Nanobody replacements against a Piscirickettsiaceae sulfurtransferase

The target is a sulfurtransferase from a Piscirickettsiaceae bacterium: MDISEIELDEYGFMKNHLQWSKAIGQALAKKDEIELTQAHWDIILFMQAYYDQYNHQPNARLFGQAIKKSLGAEKGSSIYLYKLFPDGPLKLANKYAGLPIPPSCI

The starting nanobody, numbered sequentially along its chain, is the first baseline: QVQLVESGGGLVQAGGSLRLSCVVSGSTVSSRSIGWYRQAPGKQRELVAAIFRSGFTFYVDSVKGRFTISKDNAKKTVYLQMNSLKPEDTADYFCNLIAPEGDEEPVWGQGTQVTVSS

This is the structural model for those sequences.
């Protein structure tokens, strides 16, 4: 997937999330040298559903707590999430979901 | 509180079809994003398909083209139509809210077992 034609902001996040596709998400992660697995997709789709539902992102604390309720205590733990998203689970999950950079990550 | 109850599982031959039902109470289907998840023995529960409040749908690659998620707002039901079933689709299937609020306490149901024999 060639993402050179996708408009990105200064942080590498998509400017128009309506153009997002799974292939674009995979390409963004590959640029960060992250191979997206099923475990990654569970978290990314959680974030997309959250944003679709509420029109804003949670803060990092609420992010983990909401995942815990949806996917279980292990997947909502900081240790689990940072293994999947080393530079920051909230930040990277939103990046690969094609959503705006969360204000708390700026 | 929102409760979700799964049904429609069973034993089926490879290549066969099943339709799972997820009956939602305590909310409307049109106001929530609902996911179907599955859990094979010894593995973690994983998302399979989702239908968002907006109507957007998503499928993992292993089921895309074979499974269809849909909803019937009047019946408060989310469906997972599973076609061309394979032995690797064998699992307990669960539906749940994808993005509950932090103060919501959705409880995983008992699930519905799908067994695909070769």
């Amino acid at each position: 997937m060639d993402i050179s034609e996708i408009e990105l902001d200064e942080y590498g996040f998509m400017k128009n999330h309506l153009q997002w596709s799974k292939a674009i998400g995979q390409a963004l992660a590959k640029k960060d040298e992250i191979e997206l697995t099923q475990a990654h997709w569970d978290i990314i789709l959680f974030m997309q559903a959250y944003y679709d539902q509420y029109n804003h992102q949670p803060n990092a604390r609420l992010f983990g707590q909401a995942i815990k309720k949806s996917l279980g205590a292990e997947k909502g733990s900081s240790i689990y999430l940072y293994k999947l998203f080393p530079d920051g689970p909230l930040k990277l999950a939103n990046k690969y979901a094609g959503l705006p950079i969360p204000p708390s990550c700026i | 509180q929102v409760q979700l109850v799964e049904s429609g599982g069973g034993l089926v031959q490879a290549g066969g079809s099943l339709r799972l039902s997820c009956v939602v109470s305590g909310s409307t289907v049109s106001s929530r994003s609902i996911g179907w998840y599955r859990q094979a023995p010894g593995k973690q529960r994983e998302l399979v398909a989702a239908i968002f409040r907006s109507g957007f749908t998503f499928y993992v690659d292993s089921v895309k083209g074979r499974f269809t998620i849909s909803k019937d707002n009047a019946k408060k039901t989310v469906y997972l139509q599973m076609n061309s079933l394979k032995p690797e689709d064998t699992a307990d299937y669960f539906c749940n809210l994808i993005a509950p609020e932090g103060d919501e306490e959705p409880v995983w149901g008992q699930g519905t077992q799908v067994t695909v024999s070769s």

All structures and binding changes here are computed predictions, not measurements.

Is the S33I, P100K mutant predicted to be a poorer binder than the baseline?

Result: Yes, a poorer binder. In the baseline, S33 in CDR1 grazes target A49, D52 and Q53, and P100 in CDR3 rests against target K69 and S70. The mutant cannot be placed reliably, though a lysine near target K69 might suffer charge repulsion.

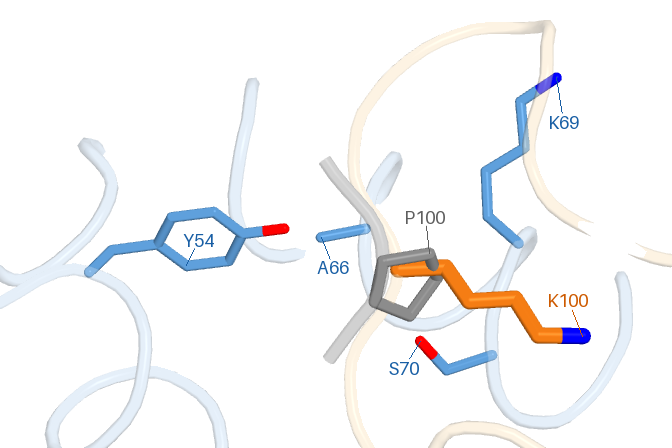
P100K beside target Y54, A66, K69 and S70, with the old side chain gray, the new one orange and target residues blue. Each close-up shows one of several predicted models, with close polar atoms joined by dashes; a bond that most other predictions lack is treated as absent in the text.

Do R53W and S54A together raise predicted binding?

Result: They don't; they lower it sharply. Both CDR2 residues originally hydrogen-bond to target D52 through backbone and side chain. The mutant's position is uncertain, but alanine lacks serine's hydroxyl and tryptophan lacks arginine's charge, both of which suit an aspartate.

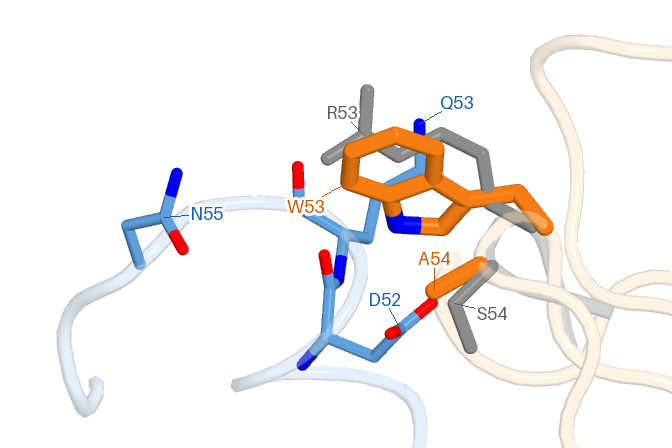
R53W and S54A, overlaid on the baseline pose, near target D52 and Q53.

Would you expect I98N with E104A to loosen the nanobody's hold?

Result: Yes, the predicted hold loosens greatly. In CDR3, I98 lies against target F46 and A49, while E104 only brushes target K69. No dependable structure emerges, but a polar asparagine plausibly suits that hydrophobic patch poorly.

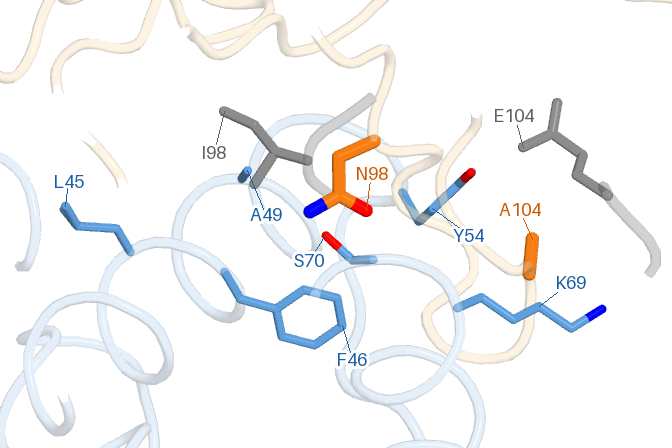
I98N and E104A, overlaid on the baseline pose, near target F46, A49 and K69.

What is the expected effect of S33F and F58Y on binding?

Result: They are expected to diminish it. F58 in CDR2 nestles among target W20, K22, W41 and L45. The mutant adds a hydroxyl there and a large ring at the lightly touching position 33. Its placement is too uncertain to say which matters.

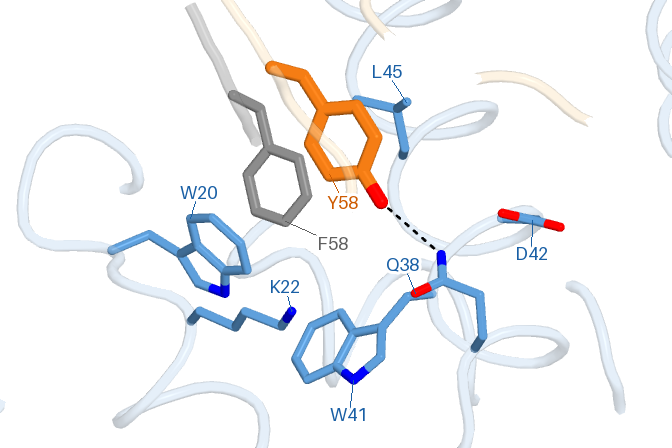
F58Y among target W20, K22, W41 and L45.

Is the R53Y, E105Q mutant a poorer binder in the model?

Result: Yes, it is poorer. Tyrosine removes the positive charge beside target D52, and glutamine neutralizes a CDR3 residue that only skims target K69. Weaker charge pairing is a possible cause, but there is no trustworthy pose to confirm it.

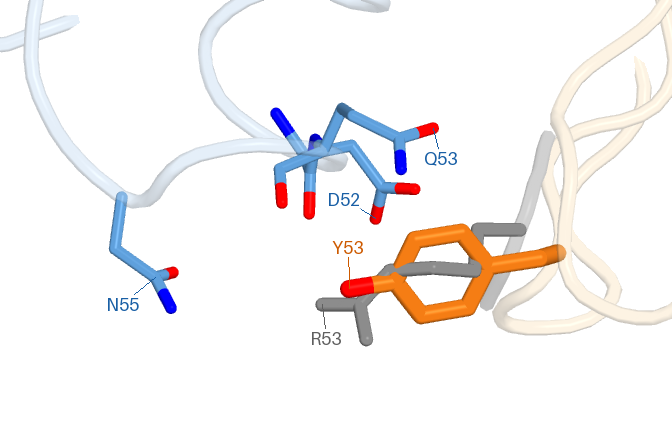
R53Y, overlaid on the baseline pose, near target D52 and Q53.

Say whether S31T with I98L raises computed binding.

Result: It doesn't; it lowers it. S31 in CDR1 has only a glancing contact with target Q53, and leucine preserves the hydrophobic character of I98 beside target F46 and A49. The mutant's pose is unresolved, and the old contacts don't explain why such mild replacements cost binding.

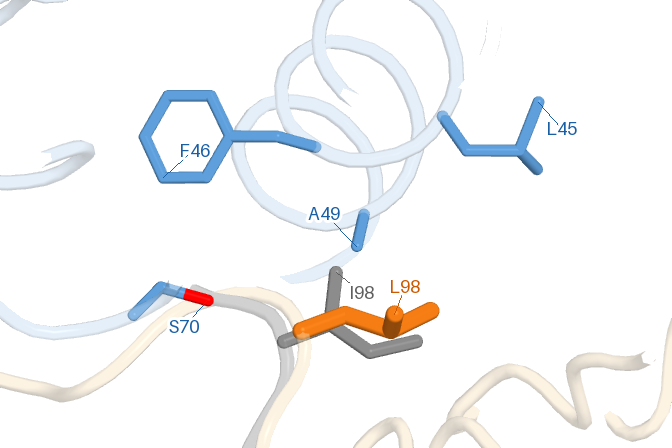
I98L near target L45, F46, A49 and S70.

Would you expect Y59E and I98H to loosen the hold?

Result: Yes, the modelled hold is far looser. Y59 in CDR2 makes little contact beyond grazing target K22. The new contacts are uncertain, but histidine, like asparagine earlier, may be too polar for the place of I98 against target F46 and A49.

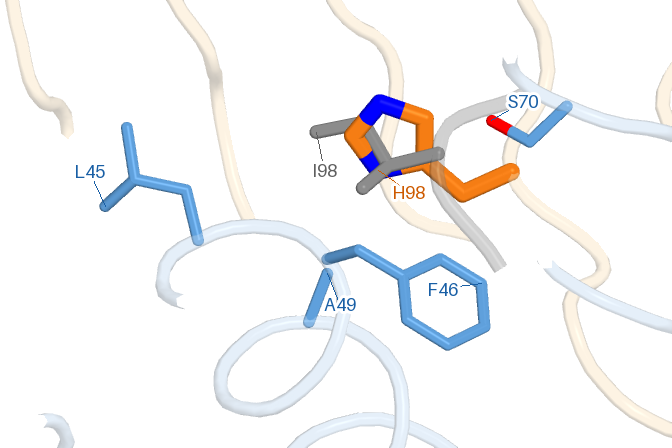
I98H, overlaid on the baseline pose, near target F46 and A49.

In short, what should R53K and F56R do to binding?

Result: They are expected to enhance it, and this mutant becomes the baseline. K53 retains a positive charge and the backbone hydrogen bond to target D52, and leans on target Q53, though arginine's side-chain bond is gone. In CDR2, F56 had no consistent partner, whereas R56 just reaches target W20 and Q48. Framework L47 loses its backbone bond to target Q38. Either replacement could account for the gain.

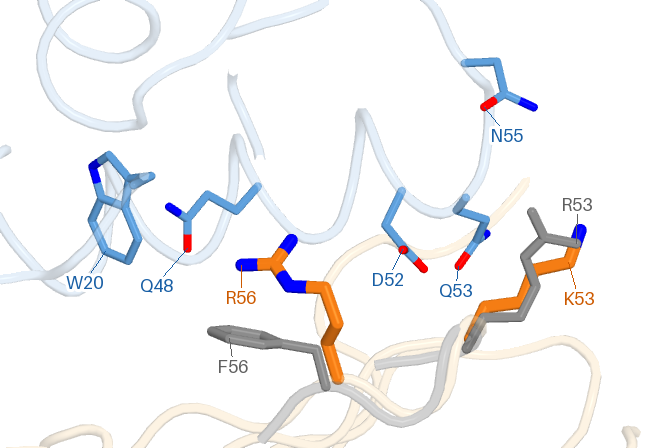
R53K and F56R near target W20, Q48, D52 and Q53.

Is the S31R, E101N mutant predicted to bind more poorly than the baseline?

Result: Yes, more poorly. R31 reaches target Q53 no better than serine does. In CDR3, E101 hydrogen-bonds to target Q53 and rests on target Y54, while the shorter N101 only hydrogen-bonds to Y54. Nanobody F58 also leaves target W20. New hydrogen bonds elsewhere apparently fail to repay the lost packing.

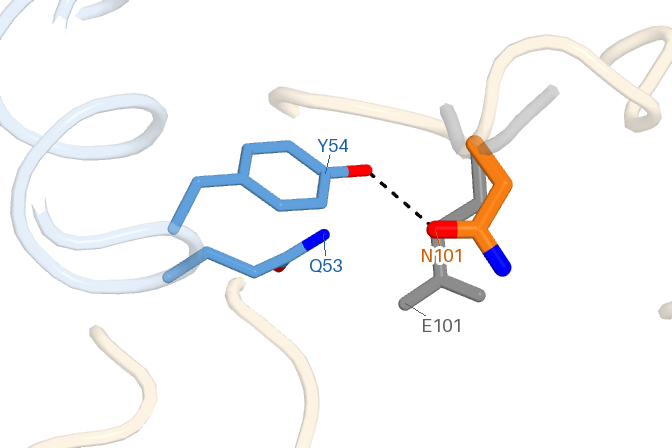
E101N beside target Q53 and Y54.

Do A99V and P100S raise predicted binding?

Result: They do, and both are carried forward. In CDR3, A99 touches target Y50 and bonds through its backbone to target Q53. Valine gives up that bond but fits against target F46, A49, Y50 and Q53, probably filling the hydrophobic surface better. S100 stays against target K69 and forms a backbone hydrogen bond to target S70.

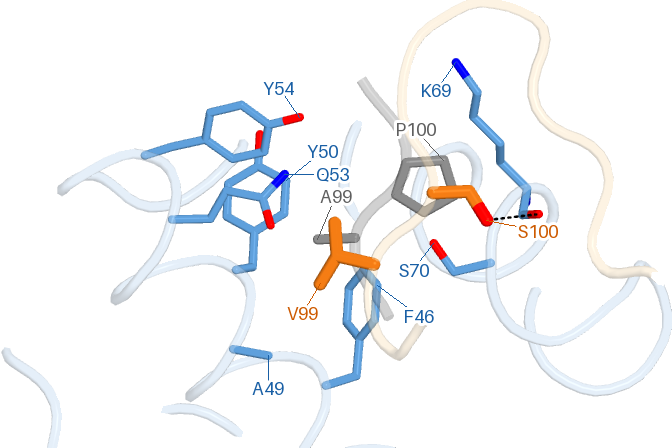
A99V and P100S near target F46, A49, Y50, K69 and S70.

Would you expect K53R with V99N to loosen the hold?

Result: Yes, it is predicted to loosen greatly. The restored R53 only grazes target D52 and Q53, losing lysine's backbone bond. N99 remains against target F46 and A49 and hydrogen-bonds to target Q53, but leaves target Y50. An amide is probably a poor trade for valine on this surface.

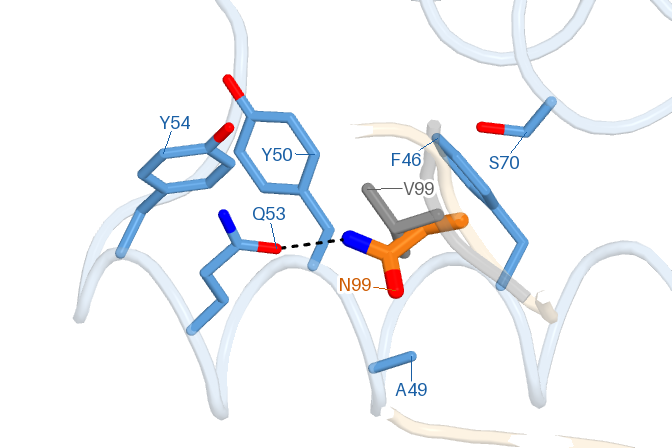
V99N among target F46, A49, Y50 and Q53.

What effect are R56F and V99A expected to have?

Result: They are expected to diminish binding severely. Both restore starting residues, removing the arginine that now hydrogen-bonds to target Q48 and shrinking the side chain against target F46, A49, Y50 and Q53. The mutant has no reliable placement, and the two effects cannot be separated.

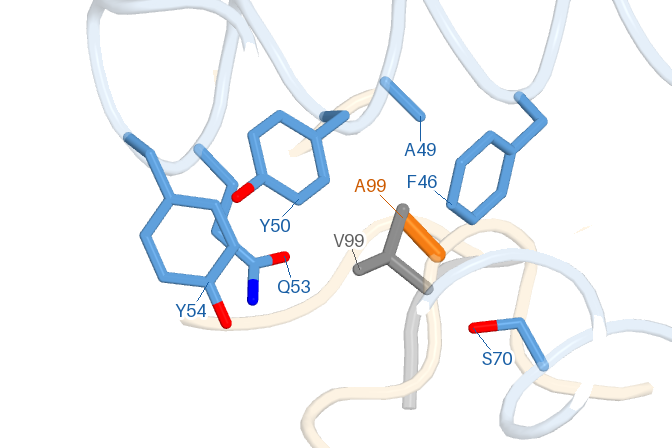
V99A, overlaid on the baseline pose, near target F46, A49 and Y50.

Is the F52L, I98L mutant a poorer binder by prediction?

Result: No, it is a better binder and the new baseline. L52 in CDR2 keeps phenylalanine's contacts with target Q48 and A49 and adds target D52. L98 extends from target A49 to target L45, and the backbone of nanobody Y59 now bonds to target K22. The leucines may fit this helix more closely. I98L was earlier part of a loss, so its effect seems to depend on the accompanying residues.

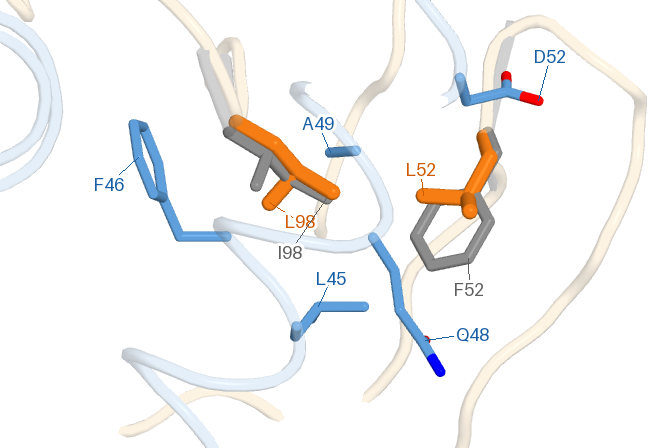
F52L and I98L along target L45, Q48, A49 and D52.

Say whether S33W with L52Y raises modelled binding.

Result: It doesn't; it lowers it sharply. W33 settles on target A49, which serine only skims, while Y52 leaves A49 and hydrogen-bonds to target Q48. Nanobody L98 gains contacts, but F58 loses target W41, Y59 its bond to target K22, and framework D61 its salt bridge to K22. The large rings may shift the nanobody off that side of the site.

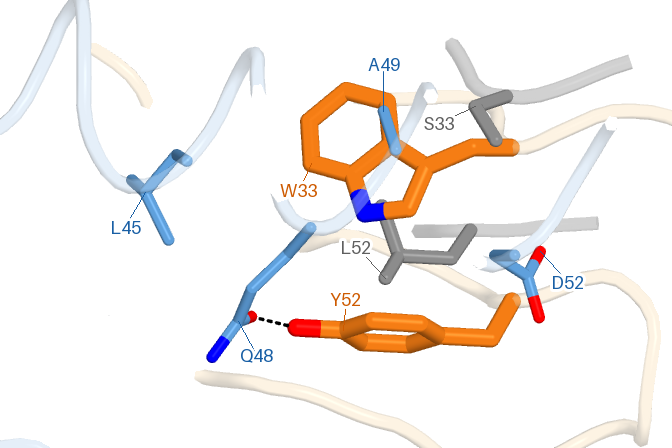
L52Y and S33W near target Q48, A49 and D52.

Would you expect F58Y and E101L to loosen the hold?

Result: No, the predicted hold is about the same, and the baseline stays. Y58 keeps target L45 and hydrogen-bonds to target Q38, but gives up target K22 and W41. L101 trades glutamate's hydrogen bond to target Q53 for contact with target Y54. A loss at one position may offset a gain at the other.

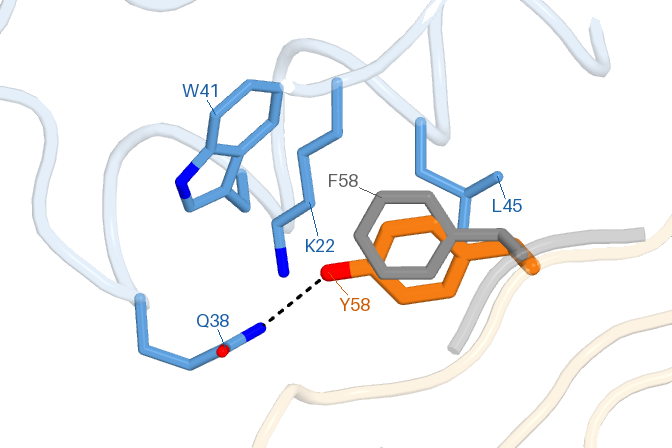
F58Y near target K22, Q38, W41 and L45.

What is the expected effect of L52I with G102S?

Result: Essentially no effect on binding is expected, and neither is kept. I52 holds target A49 and D52 but loses target Q48. In CDR3, S102 only brushes target K69, to which glycine's backbone bonds, and nanobody E101 parts from target Q53. These contacts appear dispensable here.

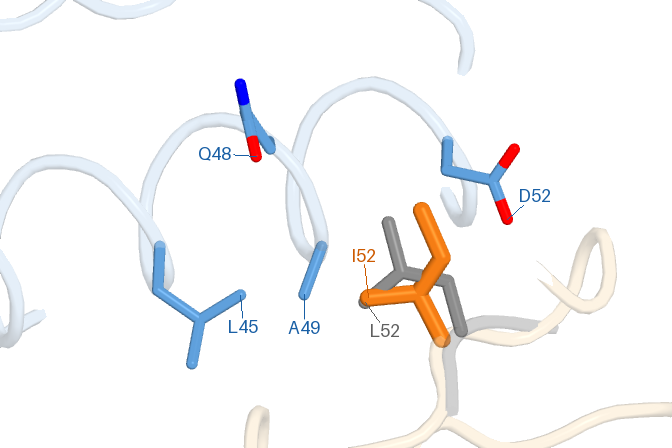
L52I beside target Q48, A49 and D52.

Is the E101L, E105G mutant predicted to be a poorer binder?

Result: No, it is a better one, and it becomes the baseline. Position 101 leaves target Q53, and its leucine tucks against target Y50, Y54 and A66. E105 had no regular partner, and G105 merely grazes target K69. Nanobody S100 and G102 lose their contacts with K69. The new hydrophobic packing is a likely benefit, though glycine may help by letting the loop adjust.

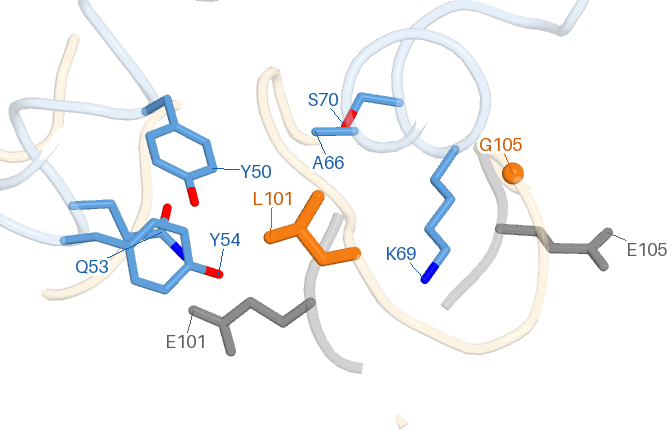
E101L and E105G near target Y50, Y54, A66 and K69.

Do S33P and L101F raise computed binding?

Result: They don't; they lower it. P33 sits more closely on target A49 and Q53 than serine does, but F101 abandons target Y50 and A66 and only skims target Y54 and K69. The ring may be too bulky for leucine's niche. Nanobody R56 also loses a hydrogen bond to the backbone of target H17.

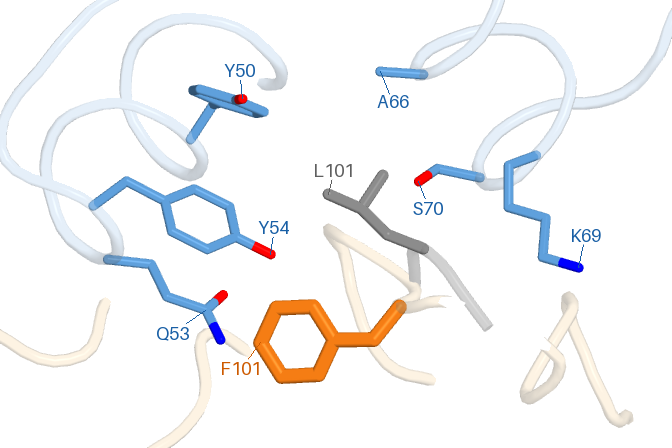
L101F near target Y50, Y54, A66 and K69.

On this baseline, would you expect R56F and V99A to loosen the hold?

Result: Yes, the predicted hold is again far looser. F56 stays against target W20 but cannot make arginine's bond to the backbone of target H17. A99 touches target F46, A49 and Y50 as valine does, presumably covering them less fully. The backbone bonds from nanobody K53 to target D52 and from Y59 to target K22 also disappear.

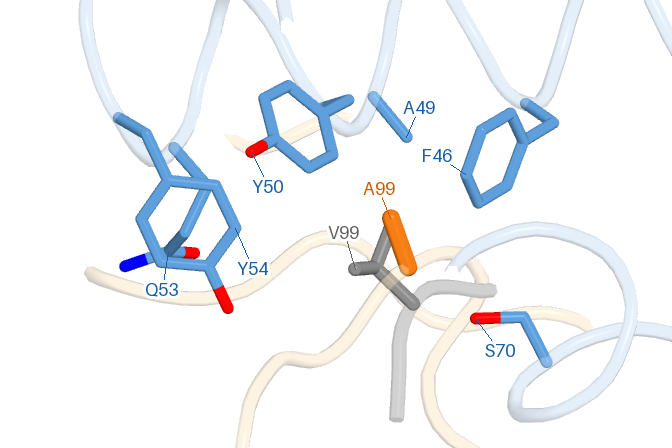
V99A among target F46, A49 and Y50.

The best design overall carries F52L, R53K, F56R, I98L, A99V, P100S, E101L and E105G. It has a confidently modelled interface and is predicted to bind far better than the start: QVQLVESGGGLVQAGGSLRLSCVVSGSTVSSRSIGWYRQAPGKQRELVAAILKSGRTFYVDSVKGRFTISKDNAKKTVYLQMNSLKPEDTADYFCNLLVSLGDEGPVWGQGTQVTVSS

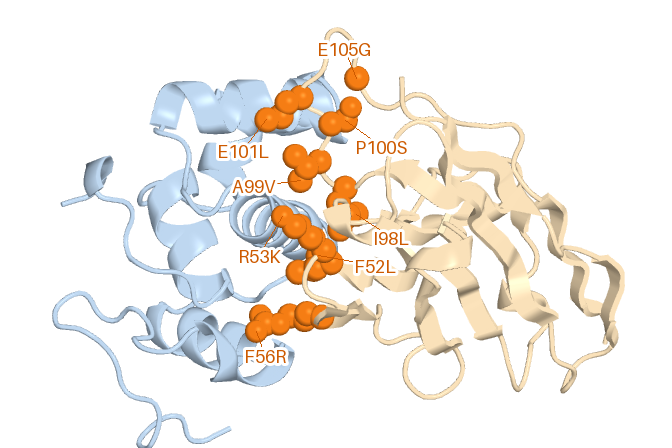
The final complex, with the target pale blue, the nanobody pale orange and side chains that differ from the start as orange spheres.

What does this target want from a binder? Because replacements came in pairs, individual credit is an inference, but the predictions favor medium-sized aliphatic side chains on its helical face. Nanobody L98 covers target L45 and A49, V99 covers target F46, A49 and Y50, and L101 meets target Y50, Y54 and A66. At position 52, leucine or perhaps isoleucine suits the surface around target A49.

Around this core, the predictions favor polar anchors: nanobody K53 and S54 at target D52, R56 reaching the backbone of target H17, the S100 backbone at target S70, and Y59 and D61 at target K22. An aromatic residue at nanobody position 58 covers target L45, with phenylalanine also reaching target W41.

They disfavor polar side chains at nanobody positions 98 and 99, aromatic rings at 53 and 101, tyrosine at 52, and a joint return to F56 and A99. Serine is best left at 33, where every replacement tried belongs to a mutant with weaker predicted binding.